Mutations in a minibinder modelled against ribosome-binding factor A

The binder covers a surface of ribosome-binding factor A, from Gammaproteobacteria, that runs from a pair of strands and their neighbouring loops to a long C-terminal helix. The binder itself has 66 residues arranged in two helices. All structures and outcomes here are computed, and none is confirmed by experiment.

Target sequence: MPKEFSRTERVGELIQRELSKLIQREIKDPRIGILTISEVRATKDLAYAKVYISMLAKDESEIVAAVKVLNNAAKFLRTQLAKTVKLRKVPELTFLFDKSVTEGPKLVGLIDKAIEQDKKFNEE

Starting binder: SIRLMRMYANRFKELLAEIAELKRKNSALKAQGKEGSAEYGRLAARAMEVWNMYHATLKSFKRRFQ

Predicted starting complex, target first:
């Protein structure tokens, strides 16, 4: 893997792991349900990081509410994160709803279509 | 490559089905006021595992085919 991708990816993974622990420990808002951080995308200069959230929720409105709670706590969470990670610079955090759940069914549909088209031309 | 794509499609279907089941269990436990129970804790741990597997699978697929 290229060094730049590996380093940025590793920093994102470190933040993901540590931030998951911090949210569970520090955020006692009932709007925060069973959630996980699916991905952290940090900029190369580590100025900013997008934190994508997946949560077990009845509907999207619950996830939107949780994301708002986390963004209101972003400054506090960044401060706590700085105490646990050994980074020269800890990025500003922005929490986003992870819509990748909709990608899965779409990808399944695309794969099934590709398989069906292959059957038409090549029955192997 | 078609065999590999089918393996990914099956894996996505499997993980999405489990996520849907976990959502139902979460709603049931919340309705019963059991958010502090051992059962809720096990649900939380399983949900983290399944979401992690789902996102790893999606990332792997994207690296290979996109």
């Amino acid at each position: 893997m290229p060094k730049e991708f590996s380093r940025t990816e590793r920093v994102g993974e470190l933040i993901q792991r540590e931030l998951s622990k911090l949210i569970q420990r520090e955020i006692k808002d009932p709007r925060i349900g069973i959630l996980t951080i699916s991905e952290v995308r940090a900029t190369k200069d580590l100025a900013y990081a997008k934190v994508y959230i997946s949560m077990l929720a009845k509907d999207e409105s619950e996830i939107v509410a949780a994301v708002k709670v986390l963004n209101n706590a972003a400054k506090f969470l960044r401060t706590q994160l700085a105490k646990t990670v050994k980074l020269r610079k800890v990025p500003e955090l922005t929490f986003l709803f992870d819509k990748s759940v909709t990608e899965g069914p779409k990808l399944v549909g695309l794969i099934d279509k590709a398989i069906e088209q292959d059957k038409k031309f090549n029955e192997e | 490559s078609i065999r590999l794509m089918r393996m990914y499609a099956n894996r996505f279907k499997e993980l999405l089905a489990e996520i849907a089941e976990l959502k139902r269990k979460n709603s049931a436990l919340k309705a019963q006021g059991k958010e502090g129970s051992a059962e809720y804790g096990r649900l939380a741990a399983r949900a983290m595992e399944v979401w992690n597997m789902y996102h790893a699978t999606l990332k792997s697929f994207k690296r290979r085919f996109q």

Each mutant is built from and compared with the incumbent, the best design so far, which is initially the starting binder.

When I to K at position 2, K to G at 13, F to Y at 61 and Q to R at 66 are introduced, predicted binding declines sharply. In the incumbent, I2 rests on target I115 and D118, K13 pairs with target D112, and F61 covers target L107 and I111, while Q66 only grazes L107. The mutant cannot be placed reliably. Lost hydrophobic contact and a broken salt bridge are plausible causes, but cannot be separated.

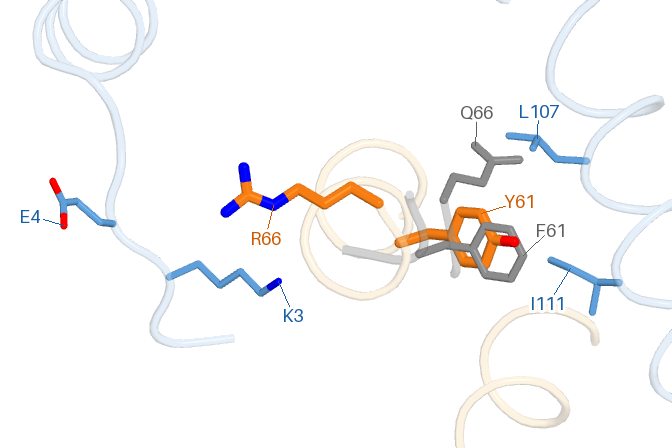
F to Y at 61 and Q to R at 66 near target L107 and I111, with old side chains gray, new ones orange and target residues blue. In every panel, a dashed line is a polar contact in that particular model; the text counts only contacts that most of the models share.

Should the binder carry F to Y at position 12, Y to F at 40, Y to L at 54 and K to E at 62, its predicted affinity falls steeply. F12 normally lies against target L107 and V108, Y40 against target I34, and Y54 along target S100, V101 and G104. The mutation at 62 reverses a charge paired with target E103, which could cause repulsion, but no dependable pose emerges.

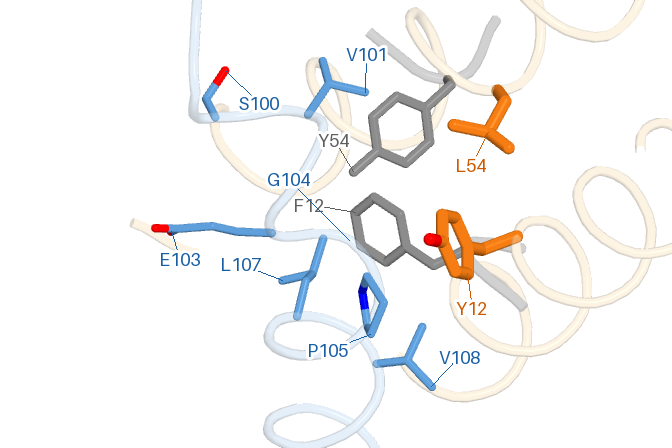
F to Y at 12 and Y to L at 54, with target S100, V101, G104, L107 and V108.

Predicted binding after Y to F at position 54 alone is worse than the incumbent's. The binder's tyrosine hydrogen-bonds to the target backbone at S100 and G104. Phenylalanine keeps the ring but lacks the hydroxyl, and its placement is uncertain, suggesting that this polar group helps anchor the second helix.

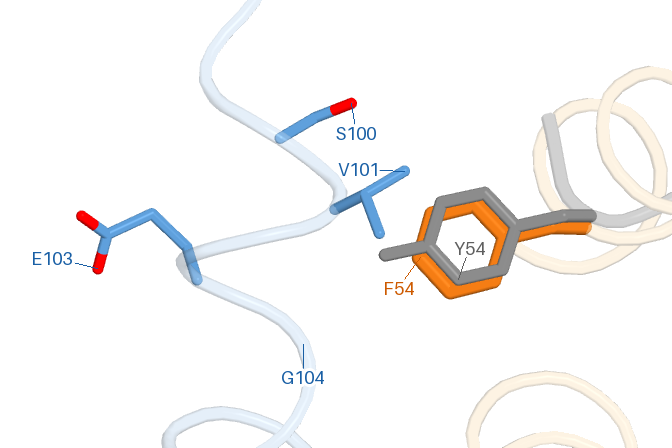
Y to F at 54 beside target S100, V101, E103 and G104.

With Q replacing L at position 43, modelled binding deteriorates. L43, on the second helix, contacts target loop residue I34. The mutant has no trustworthy pose, but a polar amide is probably a poorer partner for this hydrophobic side chain.

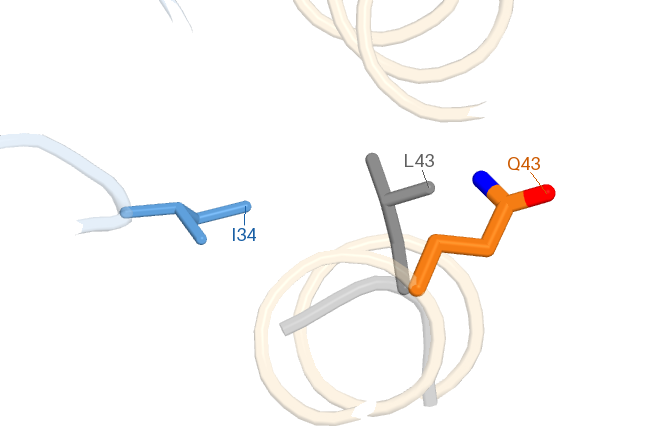
L to Q at 43 near target I34, with the mutant overlaid on the incumbent's pose.

The predicted effect of I to L at position 2, M to V at 5, H to L at 55 and F to L at 61 is strongly detrimental. Binder M5 and F61 both cover target I111, and their replacements are smaller. Leucine also cannot make the hydrogen bonds of binder H55 to target S54, D98 and S100. Either loss may matter, though the mutant's pose is unresolved.

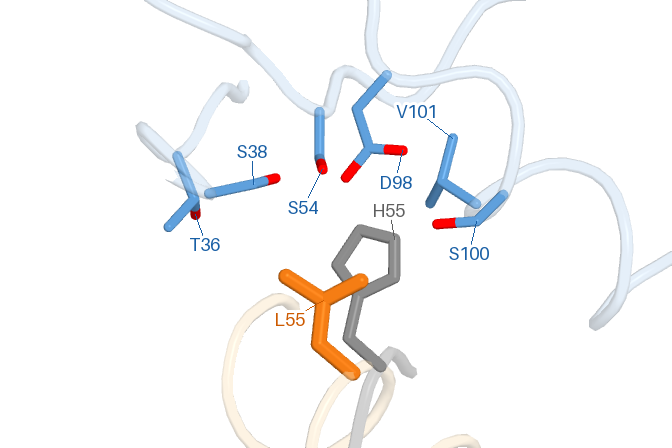
H to L at 55 among target S38, S54, D98 and S100.

Bearing L to I at position 22, the binder is expected to bind less strongly. L22, on the first helix, touches target L56, and the mutant finds no convincing position. Isoleucine is similarly hydrophobic, so its branching near the backbone may be responsible.

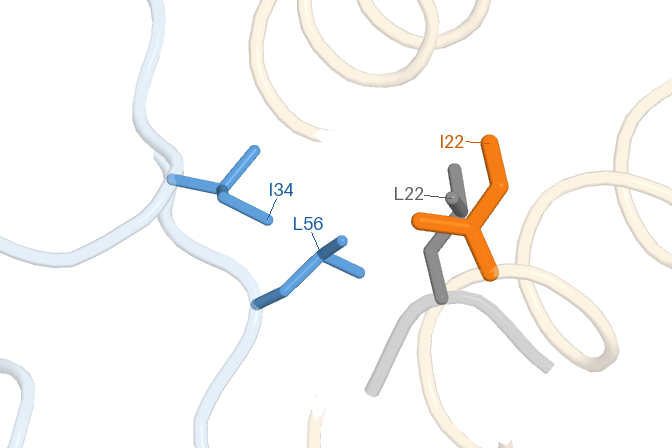
L to I at 22 with target I34 and L56.

When N to M at position 26, Y to M at 40, A to L at 47 and W to N at 51 are introduced, computed binding declines. M26 trades a hydrogen bond to the backbone of target L56 for contact with target I34, which M40 leaves and L47 only brushes. N51 keeps target T36 but, unlike tryptophan, misses target S54 and L56. Binder L43 and A44 also leave I34, so the loops appear less well covered.

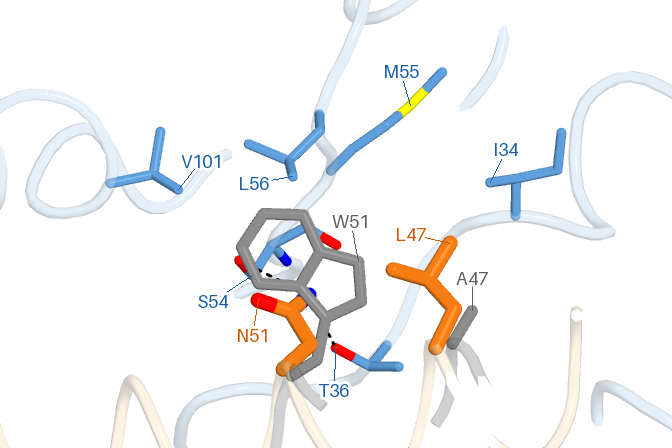
W to N at 51 and A to L at 47, with target I34, T36, S54 and L56.

Should the binder carry K to N at position 23, its predicted affinity rises. The lysine on the first helix only skims target L56 and A57, whereas the shorter asparagine hydrogen-bonds to the backbone of target I34, a likely source of the gain. Nearby, binder I19 takes up target L56 as L22 releases it, and N26 gives up its backbone bond and gains contact with I34. This mutant becomes the incumbent.

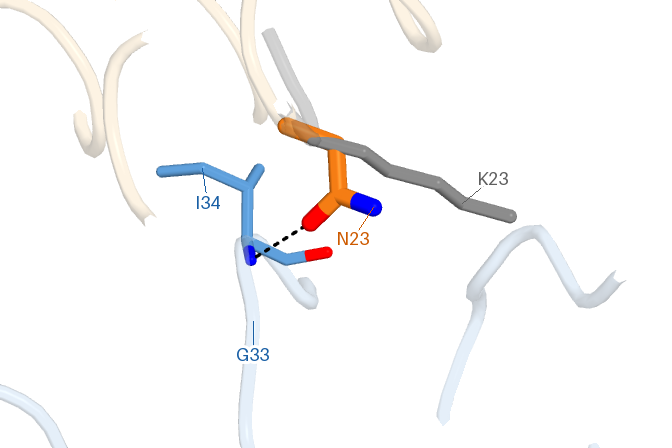
K to N at 23 near target G33 and I34, with the earlier binder overlaid on the mutant's pose.

Predicted binding after K to R at position 13 is on par with the incumbent's. Arginine keeps the salt bridge to target D112, though not the lysine's contact with target V108. Either positive side chain seems to serve, and the incumbent is retained.

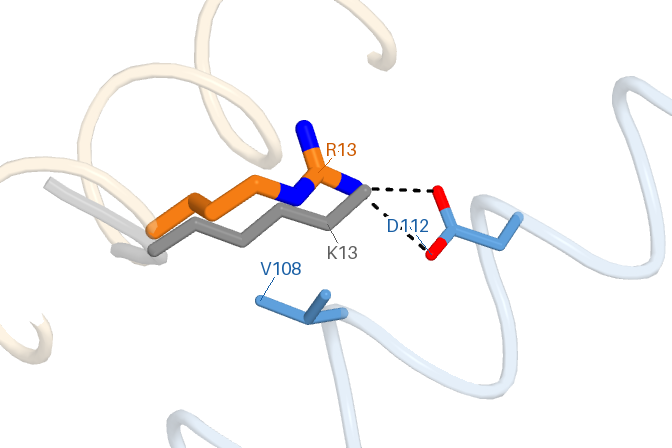
K to R at 13 beside target V108 and D112.

With A changed to Y at position 47, modelled binding deteriorates. The alanine sits against target I34, while the much larger tyrosine reaches target T36 and L56. The binder shifts, gaining some helix contacts but parting I19 from target L56 and L16 from target P105. Bulk here probably disturbs a close fit.

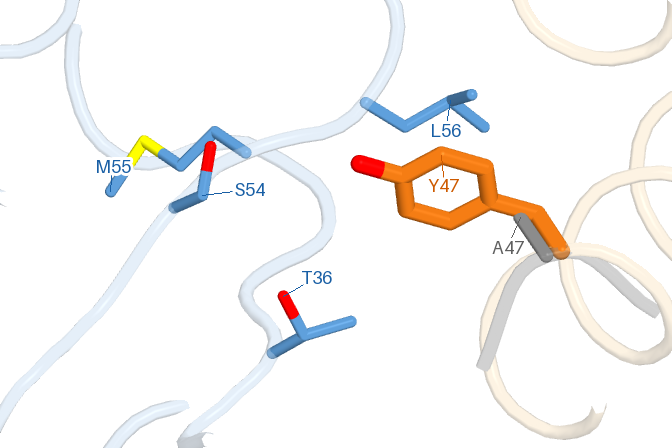
A to Y at 47 near target T36 and L56, with the incumbent overlaid on the mutant's pose.

The predicted effect of A to V at position 9, I to V at 19, Y to F at 40 and W to Y at 51 is strongly detrimental. V9 adds target V108, V19 keeps target L56, and Y51 gains hydrogen bonds to the target backbone at I34 and L56. However, F40 loses target Q24, binder N23 moves its bond from I34 to L56, and binder K30 loses one to target D29. These exchanges do not clearly explain so large a drop.

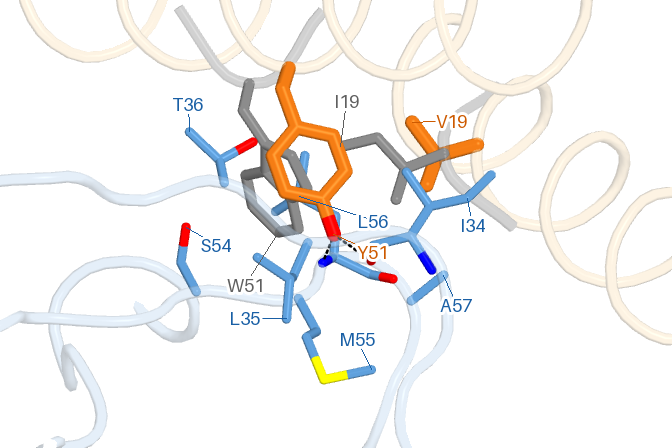
W to Y at 51 and I to V at 19, with target I34, T36, S54 and L56.

Bearing L to Y at position 22, the binder is expected to bind far less strongly. L22 now only grazes target I34, yet the mutant cannot be positioned with confidence. Together with the isoleucine result, this suggests that side-chain shape matters here even with little direct contact.

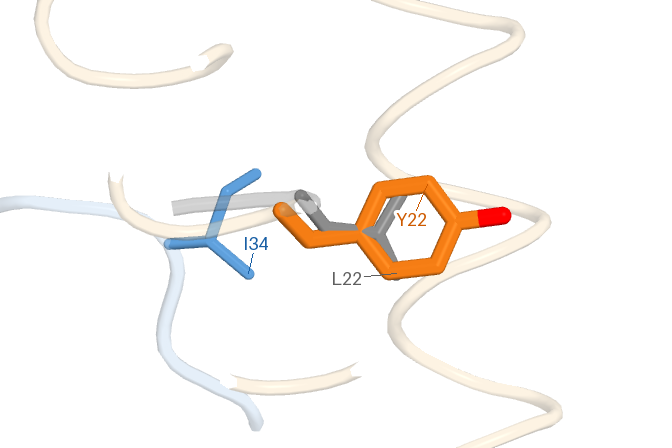
L to Y at 22 near target I34, with the mutant overlaid on the incumbent's pose.

When I to N at position 2, L to N at 16, L to I at 22 and M to F at 48 are introduced, predicted binding declines sharply. N2 gains a hydrogen bond to target D118, I22 reaches target L56, and F48 meets target L35 and T36. However, N16 only skirts target P105, where leucine sat closely, and binder N23 loses its bond to target I34. These losses may outweigh the gains.

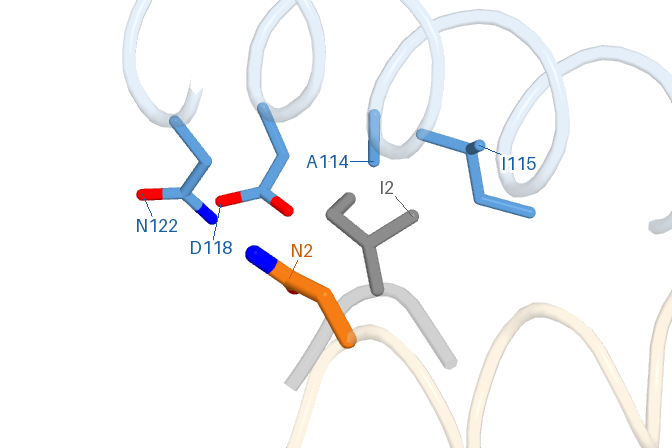
I to N at 2 with target A114, I115, D118 and N122.

Should the binder carry K to R at position 13, S to T at 27, M to I at 48 and W to L at 51, its predicted affinity rises greatly. R13 keeps target V108 and D112, T27 brushes target K58, and I48 leaves target T36 to graze I34 and L35. Of the tryptophan's broad footprint, L51 retains only T36. The binder shifts, bringing I2 and M5 onto target I115 and F12 onto target I111. Less bulk over the strands may let the first helix seat better, but no mutation can be credited individually, and R13 alone is neutral. This mutant becomes the incumbent, with all four mutations carried forward.

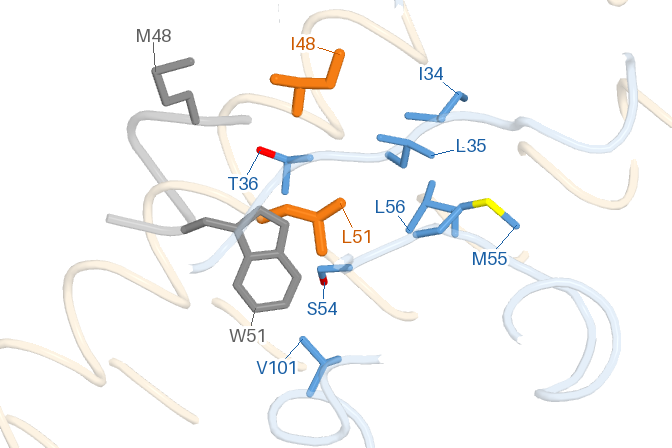
W to L at 51 and M to I at 48, with target I34, L35, T36, S54 and L56.

Predicted binding after N to Q at position 26 is far worse than the incumbent's. Asparagine rests on target L56, and the longer glutamine adds a bond to its backbone and a contact with target I34. Farther along the helix, however, binder M5 loses target I111 and I115, and F12 loses I111. The local gain apparently costs more valuable hydrophobic packing.

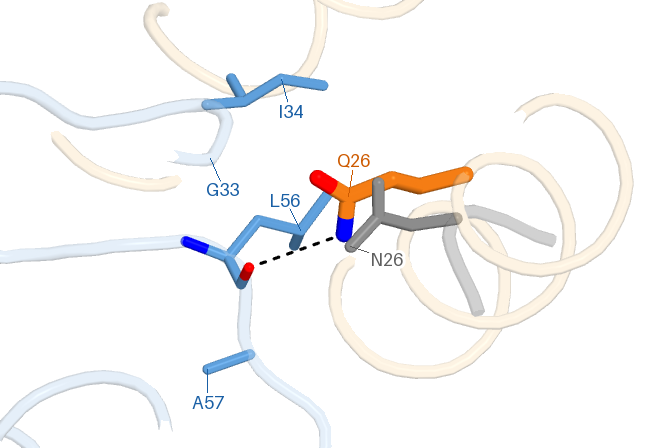
N to Q at 26 among target G33, I34, L56 and A57.

With I changed to F at position 2, N to M at 26, H to L at 55 and F to M at 61, modelled binding deteriorates severely. F2 moves from target I115 and D118 to I111 and A114, M26 trades target L56 for I34, and M61 leaves I111. L55 forfeits the hydrogen bonds to target S54 and S100. Binder F12 also loses target V108 and I111, suggesting that the first helix has slipped from its preferred seat.

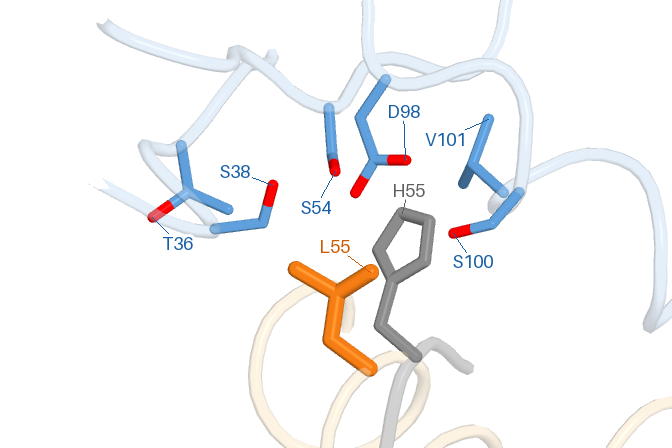
H to L at 55 with target T36, S38, S54, D98 and S100.

The predicted effect of F to M at position 12, L to M at 16, A to G at 44 and F to M at 61 is detrimental. Both rings covered target I111, and neither replacement does. M16 moves from target G104 to P105, and G44 scarcely reaches target I34. A salt bridge gained between binder K62 and target E103 apparently fails to compensate.

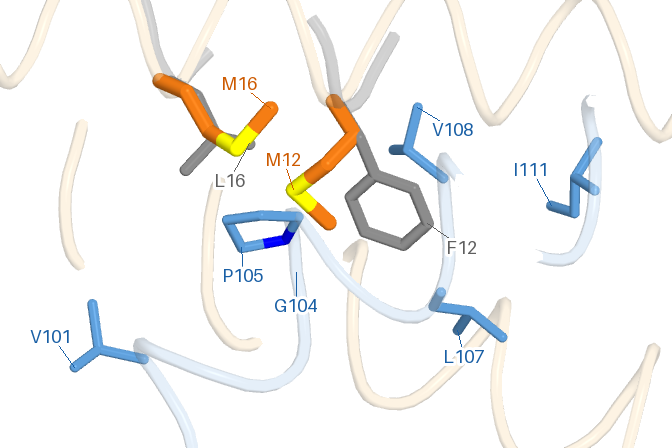
F to M at 12 and L to M at 16, with target G104, P105, L107, V108 and I111.

Bearing R to L at position 63, the binder is expected to bind less strongly. Neither side chain, near the end of the second helix, makes lasting contact with the target. Binder M5, I19 and L43 lose target I115, V101 and I34, respectively, while other contacts form. The effect seems indirect, and the contacts do not reveal its origin.

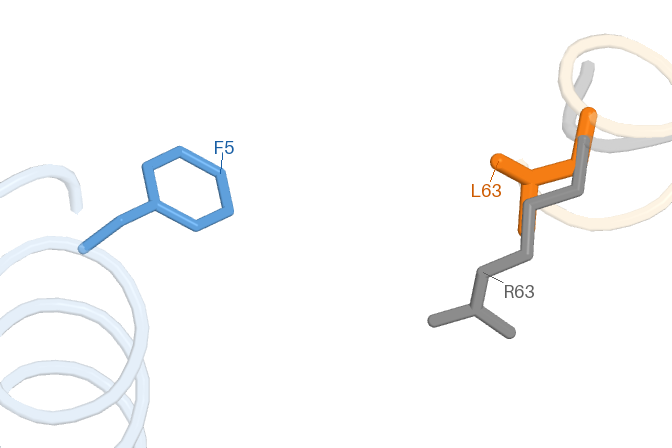
R to L at 63 with target F5.

The best design overall carries K to R at position 13, K to N at 23, S to T at 27, M to I at 48 and W to L at 51. Its interface is confidently modelled, and its predicted binding is far better than the starting binder's.

Final binder: SIRLMRMYANRFRELLAEIAELNRKNTALKAQGKEGSAEYGRLAARAIEVLNMYHATLKSFKRRFQ

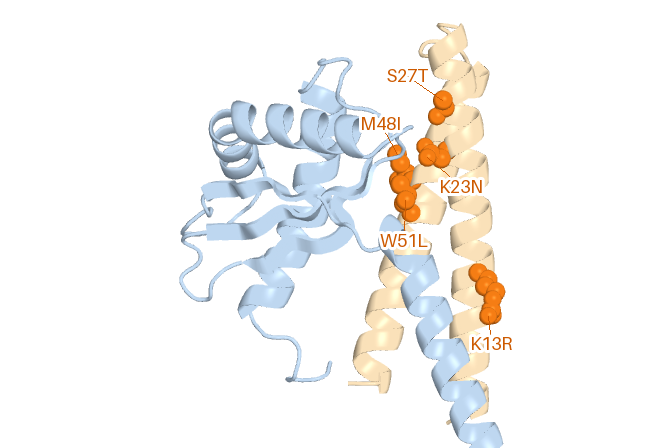
The final complex, with the target pale blue, the binder pale orange and side chains that differ from the start as orange spheres.

Along the target helix, the predictions favor hydrophobic coverage of L107, V108, I111 and I115, supplied by binder I2, M5, A9, F12 and F61, with a positive residue at binder position 13 facing target D112. At the target strands and the adjoining loop, they favor hydrogen bonding: binder Y54 to the backbone of target S100, and binder H55 to target S54 and S100, although the histidine is never tested alone.

At the target loops bearing I34 and L56, the predictions favor asparagine at binder positions 23 and 26, leucine at 22 and 43, and a small residue at 47. In the final model, N23 bonds to the backbone of target A57 rather than I34. Leucine at binder position 51, against target T36, is supported only with its accompanying mutations.

The predictions disfavor removing the hydroxyl at binder position 54, making 43 polar, enlarging 26 or 47, reshaping 22 and replacing R63 with leucine. Added loop contacts appear a poor bargain when they draw the binder away from target I111 and I115.